Nanobody Design Against a Bacillus MpsC Domain Protein

The target was the Na+-translocating membrane potential-generating system MpsC domain-containing protein from Bacillus sp. SJS. The site lay mainly on helices and nearby loops, including a stretch near the N-terminus of the sequence shown, which may be one domain of the protein.

Target sequence: MLFFYRGDRMSKGEMEDIISRLITKWEKEYLGRGPLQVKTSILDHAVLVVLKGVLTPAEQKISETESGLLSVKKIRAELVESGADELKQIVSSATGMEIMSFHTDISTRTGERVMVFLMG

Starting nanobody (VHH): QVQLQESGGGLVQAGGSLRLSCAASGSTSSIFMMDWDRQAPGKQRELVATILKGGLTLYADSVKGRFTISRDNAKNTVYLQMNSLKPEDTAVYYCNARVRLGRFVIDTYWGQGTQVTVSS

Predicted starting complex, target first:
Amino acid sequence: MLFFYRGDRMSKGEMEDIISRLITKWEKEYLGRGPLQVKTSILDHAVLVVLKGVLTPAEQKISETESGLLSVKKIRAELVESGADELKQIVSSATGMEIMSFHTDISTRTGERVMVFLMG
Amino acid sequence: QVQLQESGGGLVQAGGSLRLSCAASGSTSSIFMMDWDRQAPGKQRELVATILKGGLTLYADSVKGRFTISRDNAKNTVYLQMNSLKPEDTAVYYCNARVRLGRFVIDTYWGQGTQVTVSS
């Protein structure tokens, strides 16, 4: 009996794309809107994800003052922290690796979010 | 080490439904991801749907809302329920499974394909 085996290796780029698409889906479903762009980079001991276009027009307007900026950052941190376990599960499911910690922040000036998943 | 057997293809009228099956055998415990791809004559192979071990799914935009990927873990079988079929869904549909052999070592196994033909 012959095993049917194509021999193609899944490239790092394919894995990065899958993570980006899953995180885009999570943002749409969990936060009610998706980012404009998601880019994932798999590093030796971390997965880095950069999301662009994560602020609503209302959040952009509120961020025009210093106090509004701090409020948007705080609210966004709380929303993403509440979903941290799901985000770690997305990355662990795609990579097969245990995610030891998750770190994230948003730039209200650029409307970008950085996510860093540290691996064991 | 993994063998895949597709079934369920055939001829169907536009607006109809088909259910494809992909049964996996062999060393199936290492499968972390299974996909349905399709290839129409003269076109590049395209991803149709993905299901990860944890149950997360992705769909091509062209099939969202019409196709559903699912898994029966007891039978090691992945299904593609295709509803509201259109002539442009005509293609050979391929199942594939991705097997993690090491941290960054992933093999892909393909089935032989099953023909789906949608007549107008």

All structures and binding outcomes described here were computed rather than measured. Each mutant was made from the template, meaning the best design so far, and compared with it. Numbering runs sequentially along each chain, without an antibody scheme, and residues belong to the binder unless marked as the target's.

1. L56->Y/R103->Y placed tyrosines in CDR2 and CDR3. L56 had rested against target I90, while R103 had touched target M97 and hydrogen-bonded to the backbone of target G120. The predicted effect was positive, and this mutant became the template. Y56 spread over target Q89, I90 and S93, with a hydrogen bond to that glutamine. Y103 stayed on target M97 and bonded to the backbone of target D44, and F104 gained contact with target I42. Tyrosine's broad ring and polar tip may have suited these mixed surfaces, although neither change was tested alone.

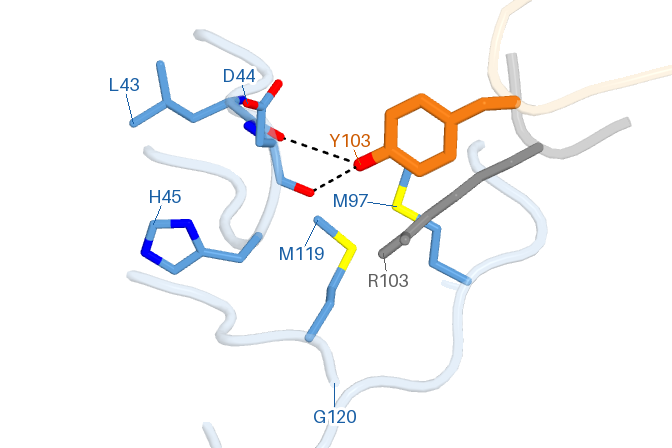
R103->Y near target D44, M97 and G120, with the old side chain gray, the new one orange and target residues blue. Only one of the repeated predictions is pictured each time, with dashes for its possible hydrogen bonds; the text goes by what most predictions agree on, which may be fewer bonds.

2. Y56->W/R100->Y enlarged the ring lying on target Q89, I90 and S93 and replaced a CDR3 arginine that hydrogen-bonded to the backbone of target A94 and T95. The predicted effect was strongly negative, and the complex could not be modelled with confidence. Tryptophan may have been too bulky, or tyrosine may have been a poor substitute for arginine's several hydrogen-bond donors.

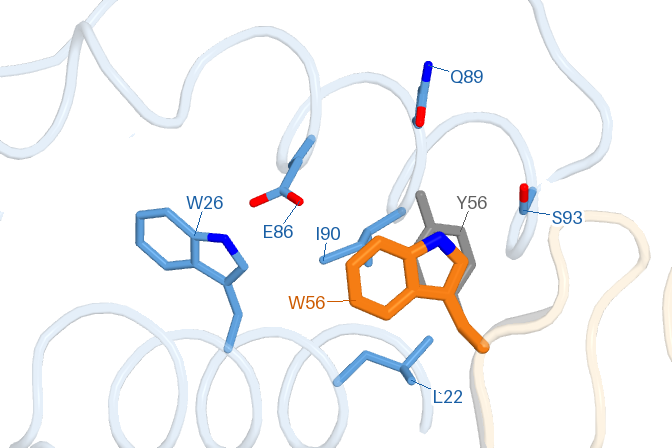
Y56->W beside target L22, Q89, I90 and S93.

3. L52->A/Y103->S shortened two side chains. L52 in CDR2 had sat against target S93 and A94, and Y103 had engaged target D44 and M97. This pair had a large negative predicted effect. No reliable binding arrangement emerged, so the loss of nonpolar surface in both loops was only a plausible explanation.

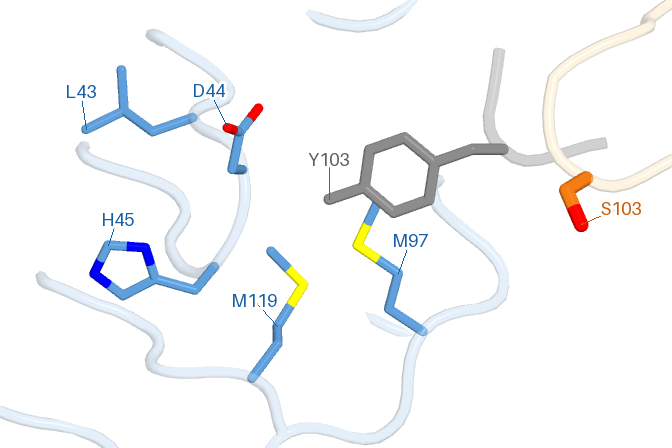
Y103->S laid onto the template's pose, near target D44, H45 and M97.

4. M33->D/T108->K introduced charges into CDR1 and CDR3. M33 had touched target M10 and I18, and T108 had bonded to the backbone of target D8 through both its backbone and its side chain. The predicted effect was negative. The binder shifted, D33 bonded to target S93, and K108 kept only the backbone bond. The T57 side-chain bond to target K25 and the R98 salt bridge to target E14 were lost too. Aspartate probably suited the hydrophobic patch poorly, though losing the threonine hydroxyl may also have mattered.

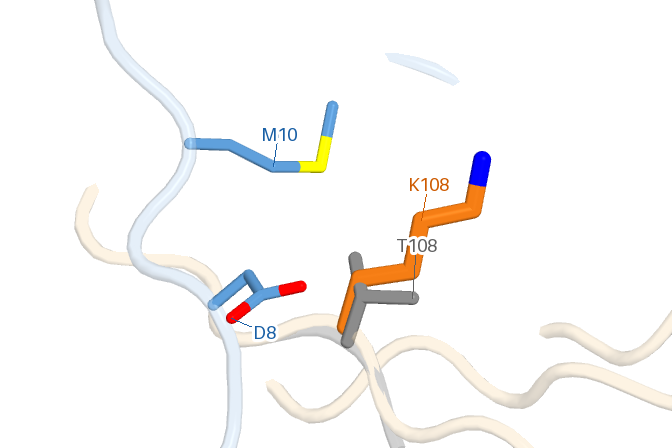
T108->K near target D8 and M10, with the old binder laid onto the new pose.

5. R100->K/V105->G exchanged the arginine at target A94 and T95 for another cation and removed a valine side chain that grazed target R9. The result was a strongly negative predicted effect, with no dependable placement of the binder. Lysine may have lacked the hydrogen-bonding geometry of arginine, or glycine may have made CDR3 too flexible.

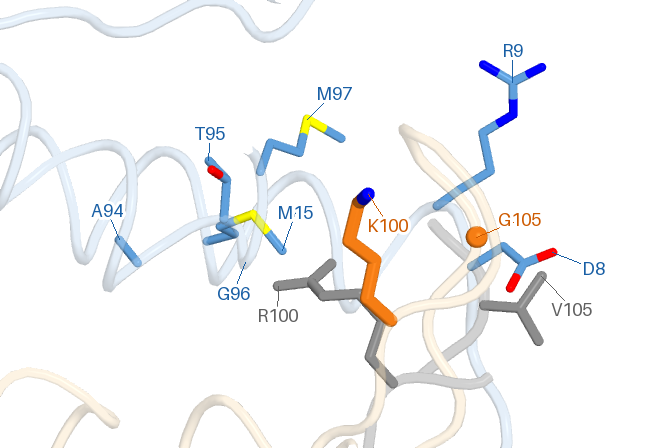
R100->K/V105->G with target R9, A94, T95 and G96.

6. R100->A/T108->S trimmed two side chains that bonded to the target backbone, the first at A94 and T95 and the second at D8. The predicted effect was negative by a wide margin. A100 made no lasting contact, and S108 formed a backbone bond with target G7. F104 gained contacts with target T95 and M119, and I106 with target M15, but this packing apparently could not make up for the lost hydrogen bonds.

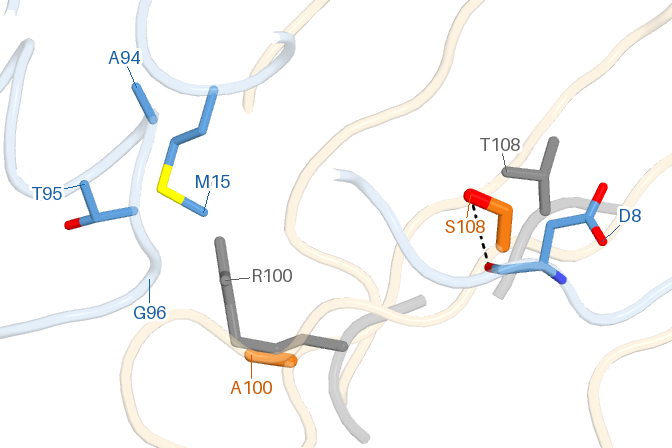
R100->A/T108->S with target D8, A94 and T95.

7. Y56->R/Y103->D put charged residues in place of the tyrosine on target Q89, I90 and S93 and the one at target D44 and M97. A large negative effect was predicted. R56 formed a salt bridge with target E86 and still touched target I90, and D103 remained against target M97. However, R98 lost its salt bridge and R100 its bonds to the target backbone. The new ion pair seemed to be worth less than the aromatic surfaces and polar anchors given up.

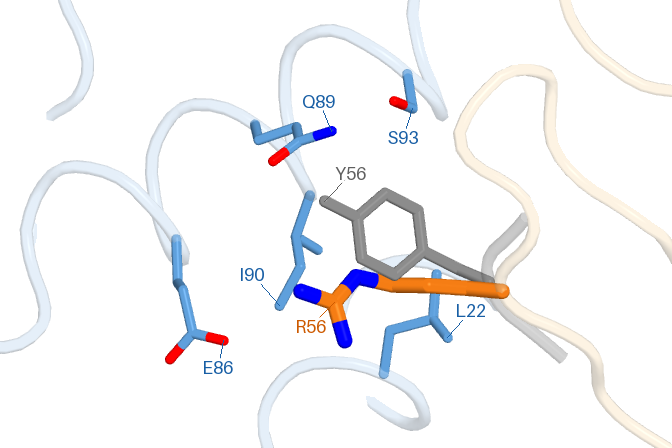
Y56->R beside target E86, Q89, I90 and S93.

8. R100->Y/Y109->A replaced the arginine bonded to target A94 and T95 and removed a CDR3 ring that leaned on target R6. The predicted effect was strongly negative, and the binder's position was left uncertain. Mutant 2 shared R100->Y, which cast suspicion on that change without isolating it.

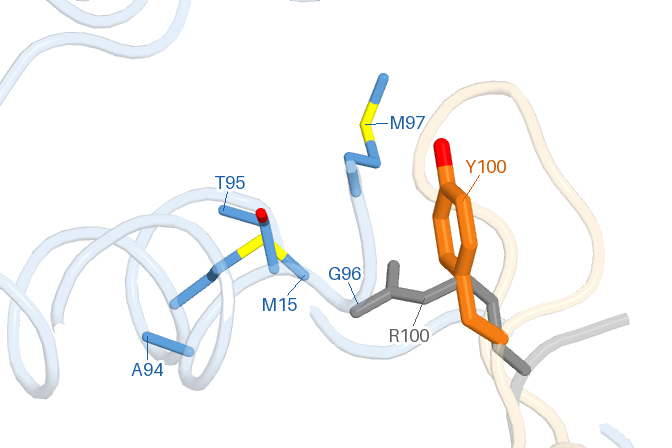
R100->Y near target M15, A94, T95 and G96.

9. R98->K/R100->S altered two CDR3 arginines. R98 had touched target M10 and paired with target E14, while R100 had held the backbone of target A94 and T95. Together the changes had a large negative predicted effect. K98 kept the methionine contact but lacked the salt bridge, and S100 only brushed target T95 and G96. The binder moved, bringing Y56 to target W26 and separating M33 from target M10 and L52 from target A94. The arginines may therefore have helped set the orientation of the whole interface.

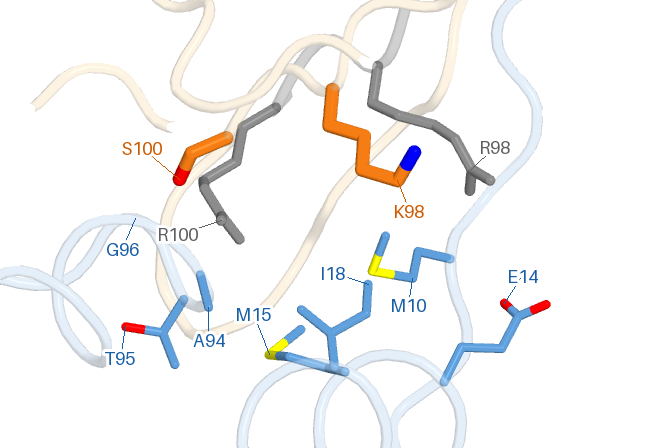
R98->K/R100->S with target M10, E14, A94 and T95.

10. R100->N/F104->S put small polar residues in place of the arginine at target A94 and T95 and the phenylalanine against target I42 and M97. The effect was predicted to be strongly negative. In a shifted complex, N100 bonded to the backbone of target G96, S104 scarcely reached target M97, and T108 lost its side-chain bond to target D8. Asparagine's shorter reach and the missing ring could each have contributed.

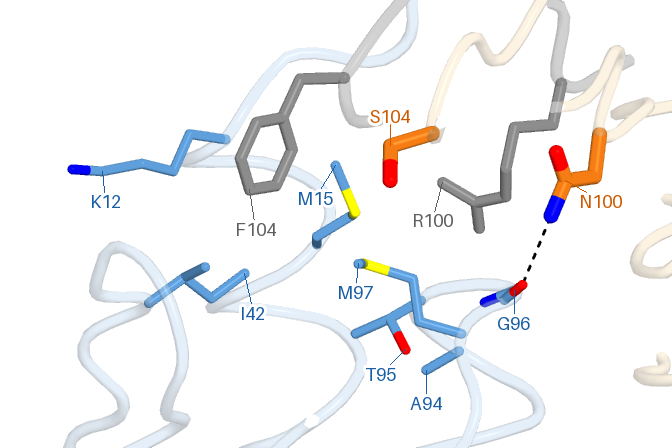
R100->N/F104->S with target I42, T95, G96 and M97.

11. K53->N/V105->D changed a CDR2 lysine with no consistent target contact and the valine that lightly touched target R9. The predicted effect was positive, so both changes joined Y56 and Y103 in the template. N53 also had no stable partner, whereas D105 formed a salt bridge with target R9. That ion pair was the likeliest reason, although removing the lysine's positive charge may have helped as well.

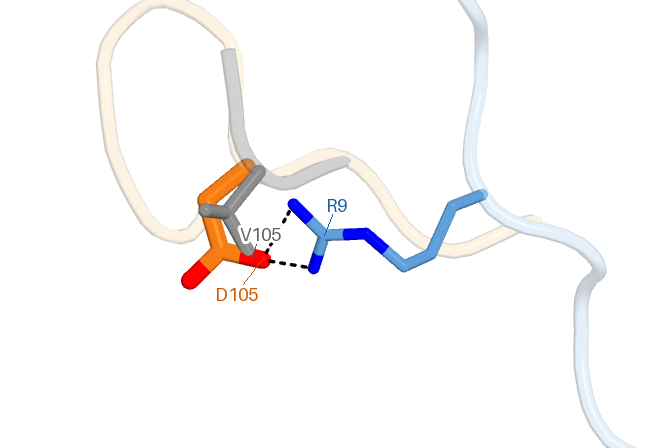
V105->D beside target R9.

12. G102->A/T108->S added a methyl group at a CDR3 position with no regular target contact and removed one from the threonine bonded to target G7 and D8. The predicted effect was roughly neutral, and the template was kept. A102 gained no steady partner, while S108 lay against target D8 and retained a backbone bond to it. Pairing between backbones needs no particular side chain, which may explain the tolerance for this modest change.

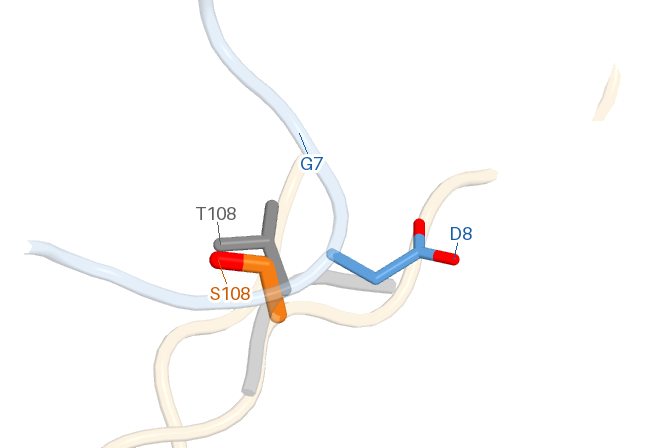
T108->S beside target G7 and D8.

13. R100->Y/Y109->S replaced the arginine, which in this template engaged target A94, T95 and G96, and a tyrosine that skimmed target Y5 and G7. The prediction showed a large negative effect. The binder shifted, Y100 settled against target M97, and S109 had no persistent contact. Because Y109 had touched so little, the loss of the arginine's hydrogen bonds was the more probable cause.

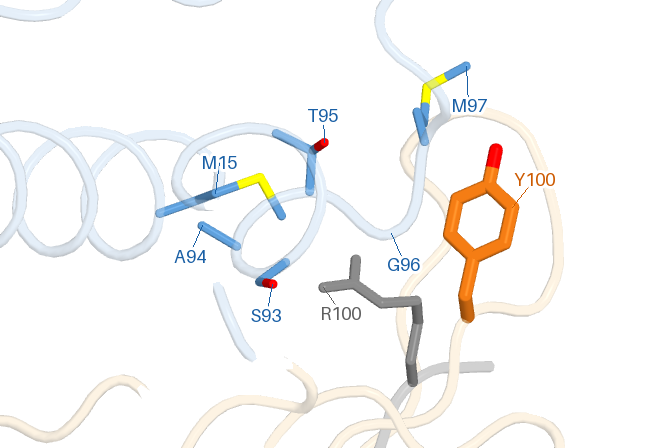
R100->Y with target A94, T95, G96 and M97.

14. L52->S/Y109->F made the position facing target L22, S93 and A94 small and polar, and removed the hydroxyl from the ring near target Y5 and G7. The predicted effect was strongly negative, and no trustworthy model of the complex resulted. The change at 109 was conservative and peripheral, so this mutant, like mutant 3, suggested a need for leucine's nonpolar bulk at 52.

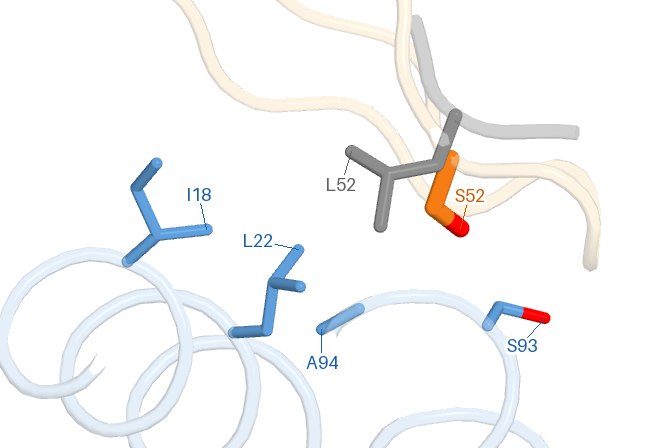
L52->S among target I18, L22, S93 and A94.

15. M33->F/I106->R changed two neighbors of target M10. M33 had also touched target I18, and I106 had both rested on target M10 and paired with its backbone. Their predicted effect was large and negative, leaving the binding mode unresolved. A rigid ring may have fitted poorly where flexible methionine had lain, or arginine's charge may have been unwelcome on this nonpolar patch.

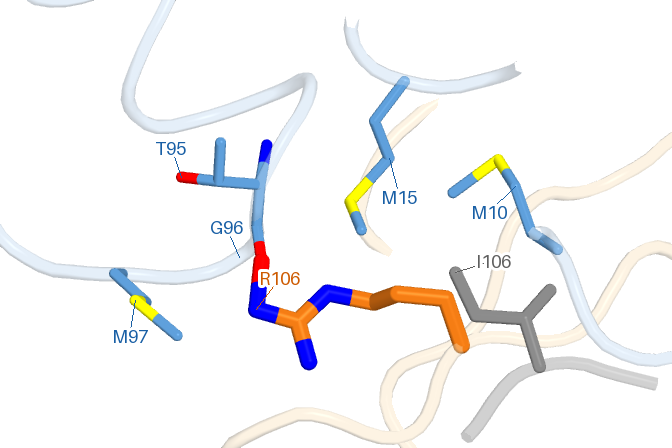
I106->R near target M10, M15 and T95.

16. L52->K/L58->Y replaced two CDR2 leucines that shared target L22. L52 had also met target S93 and A94, and L58 had met target R21. A strongly negative effect was predicted, and the binder could not be placed reliably. A cost for burying lysine would agree with the other mutants that removed leucine from 52, but crowding by Y58 remained possible.

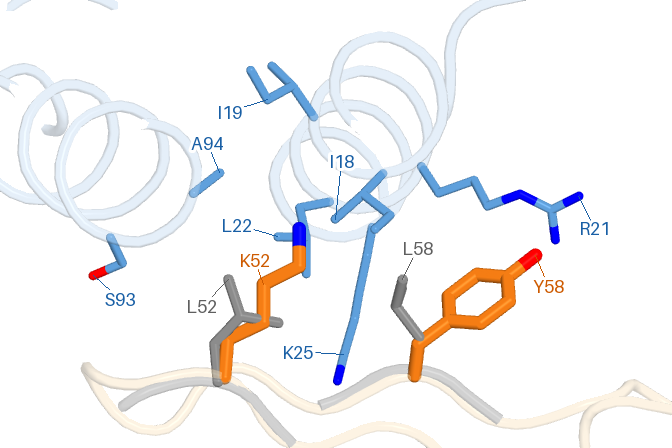
L52->K/L58->Y laid onto the template's pose, near target R21, L22, S93 and A94.

The best design was mutant 11, which carried K53->N/L56->Y/R103->Y/V105->D. Relative to the start, the predicted effect was strongly positive, and the interface was modelled with moderate confidence.

Final sequence: QVQLQESGGGLVQAGGSLRLSCAASGSTSSIFMMDWDRQAPGKQRELVATILNGGYTLYADSVKGRFTISRDNAKNTVYLQMNSLKPEDTAVYYCNARVRLGYFDIDTYWGQGTQVTVSS

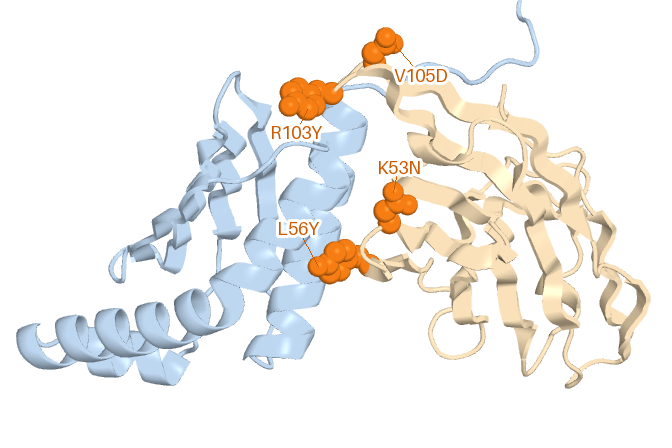
The whole final complex, with the target pale blue, the binder pale orange and the side chains that differ from the start as orange spheres.

On the helical face, the predictions favored hydrophobic side chains: M33 against target M10 and I18, and L52 and L58 around target L22, with T57 hydrogen-bonding to target K25 alongside. They also favored aromatic rings, with Y56 across target L22, Q89, I90 and S93, Y103 on target M97, and F104 on target M15 and I42. The tyrosine hydrogen bonds of mutant 1 were absent from the final model, so ring packing seemed the more durable feature.

In CDR3, the favored polar anchors were R100 at the backbone of target A94 and T95, R98 opposite target E14, and an acidic residue at 105 opposite target R9. I106 and T108 paired with the backbone of the target's N-terminal loop, and 108 accepted serine in one mutant. Since changes always came in pairs, these individual roles remained inferences. The predictions argued most consistently against replacing R100 or L52, and also disfavored mutants that put charges on nonpolar contacts or removed the rings at 56, 103 and 104.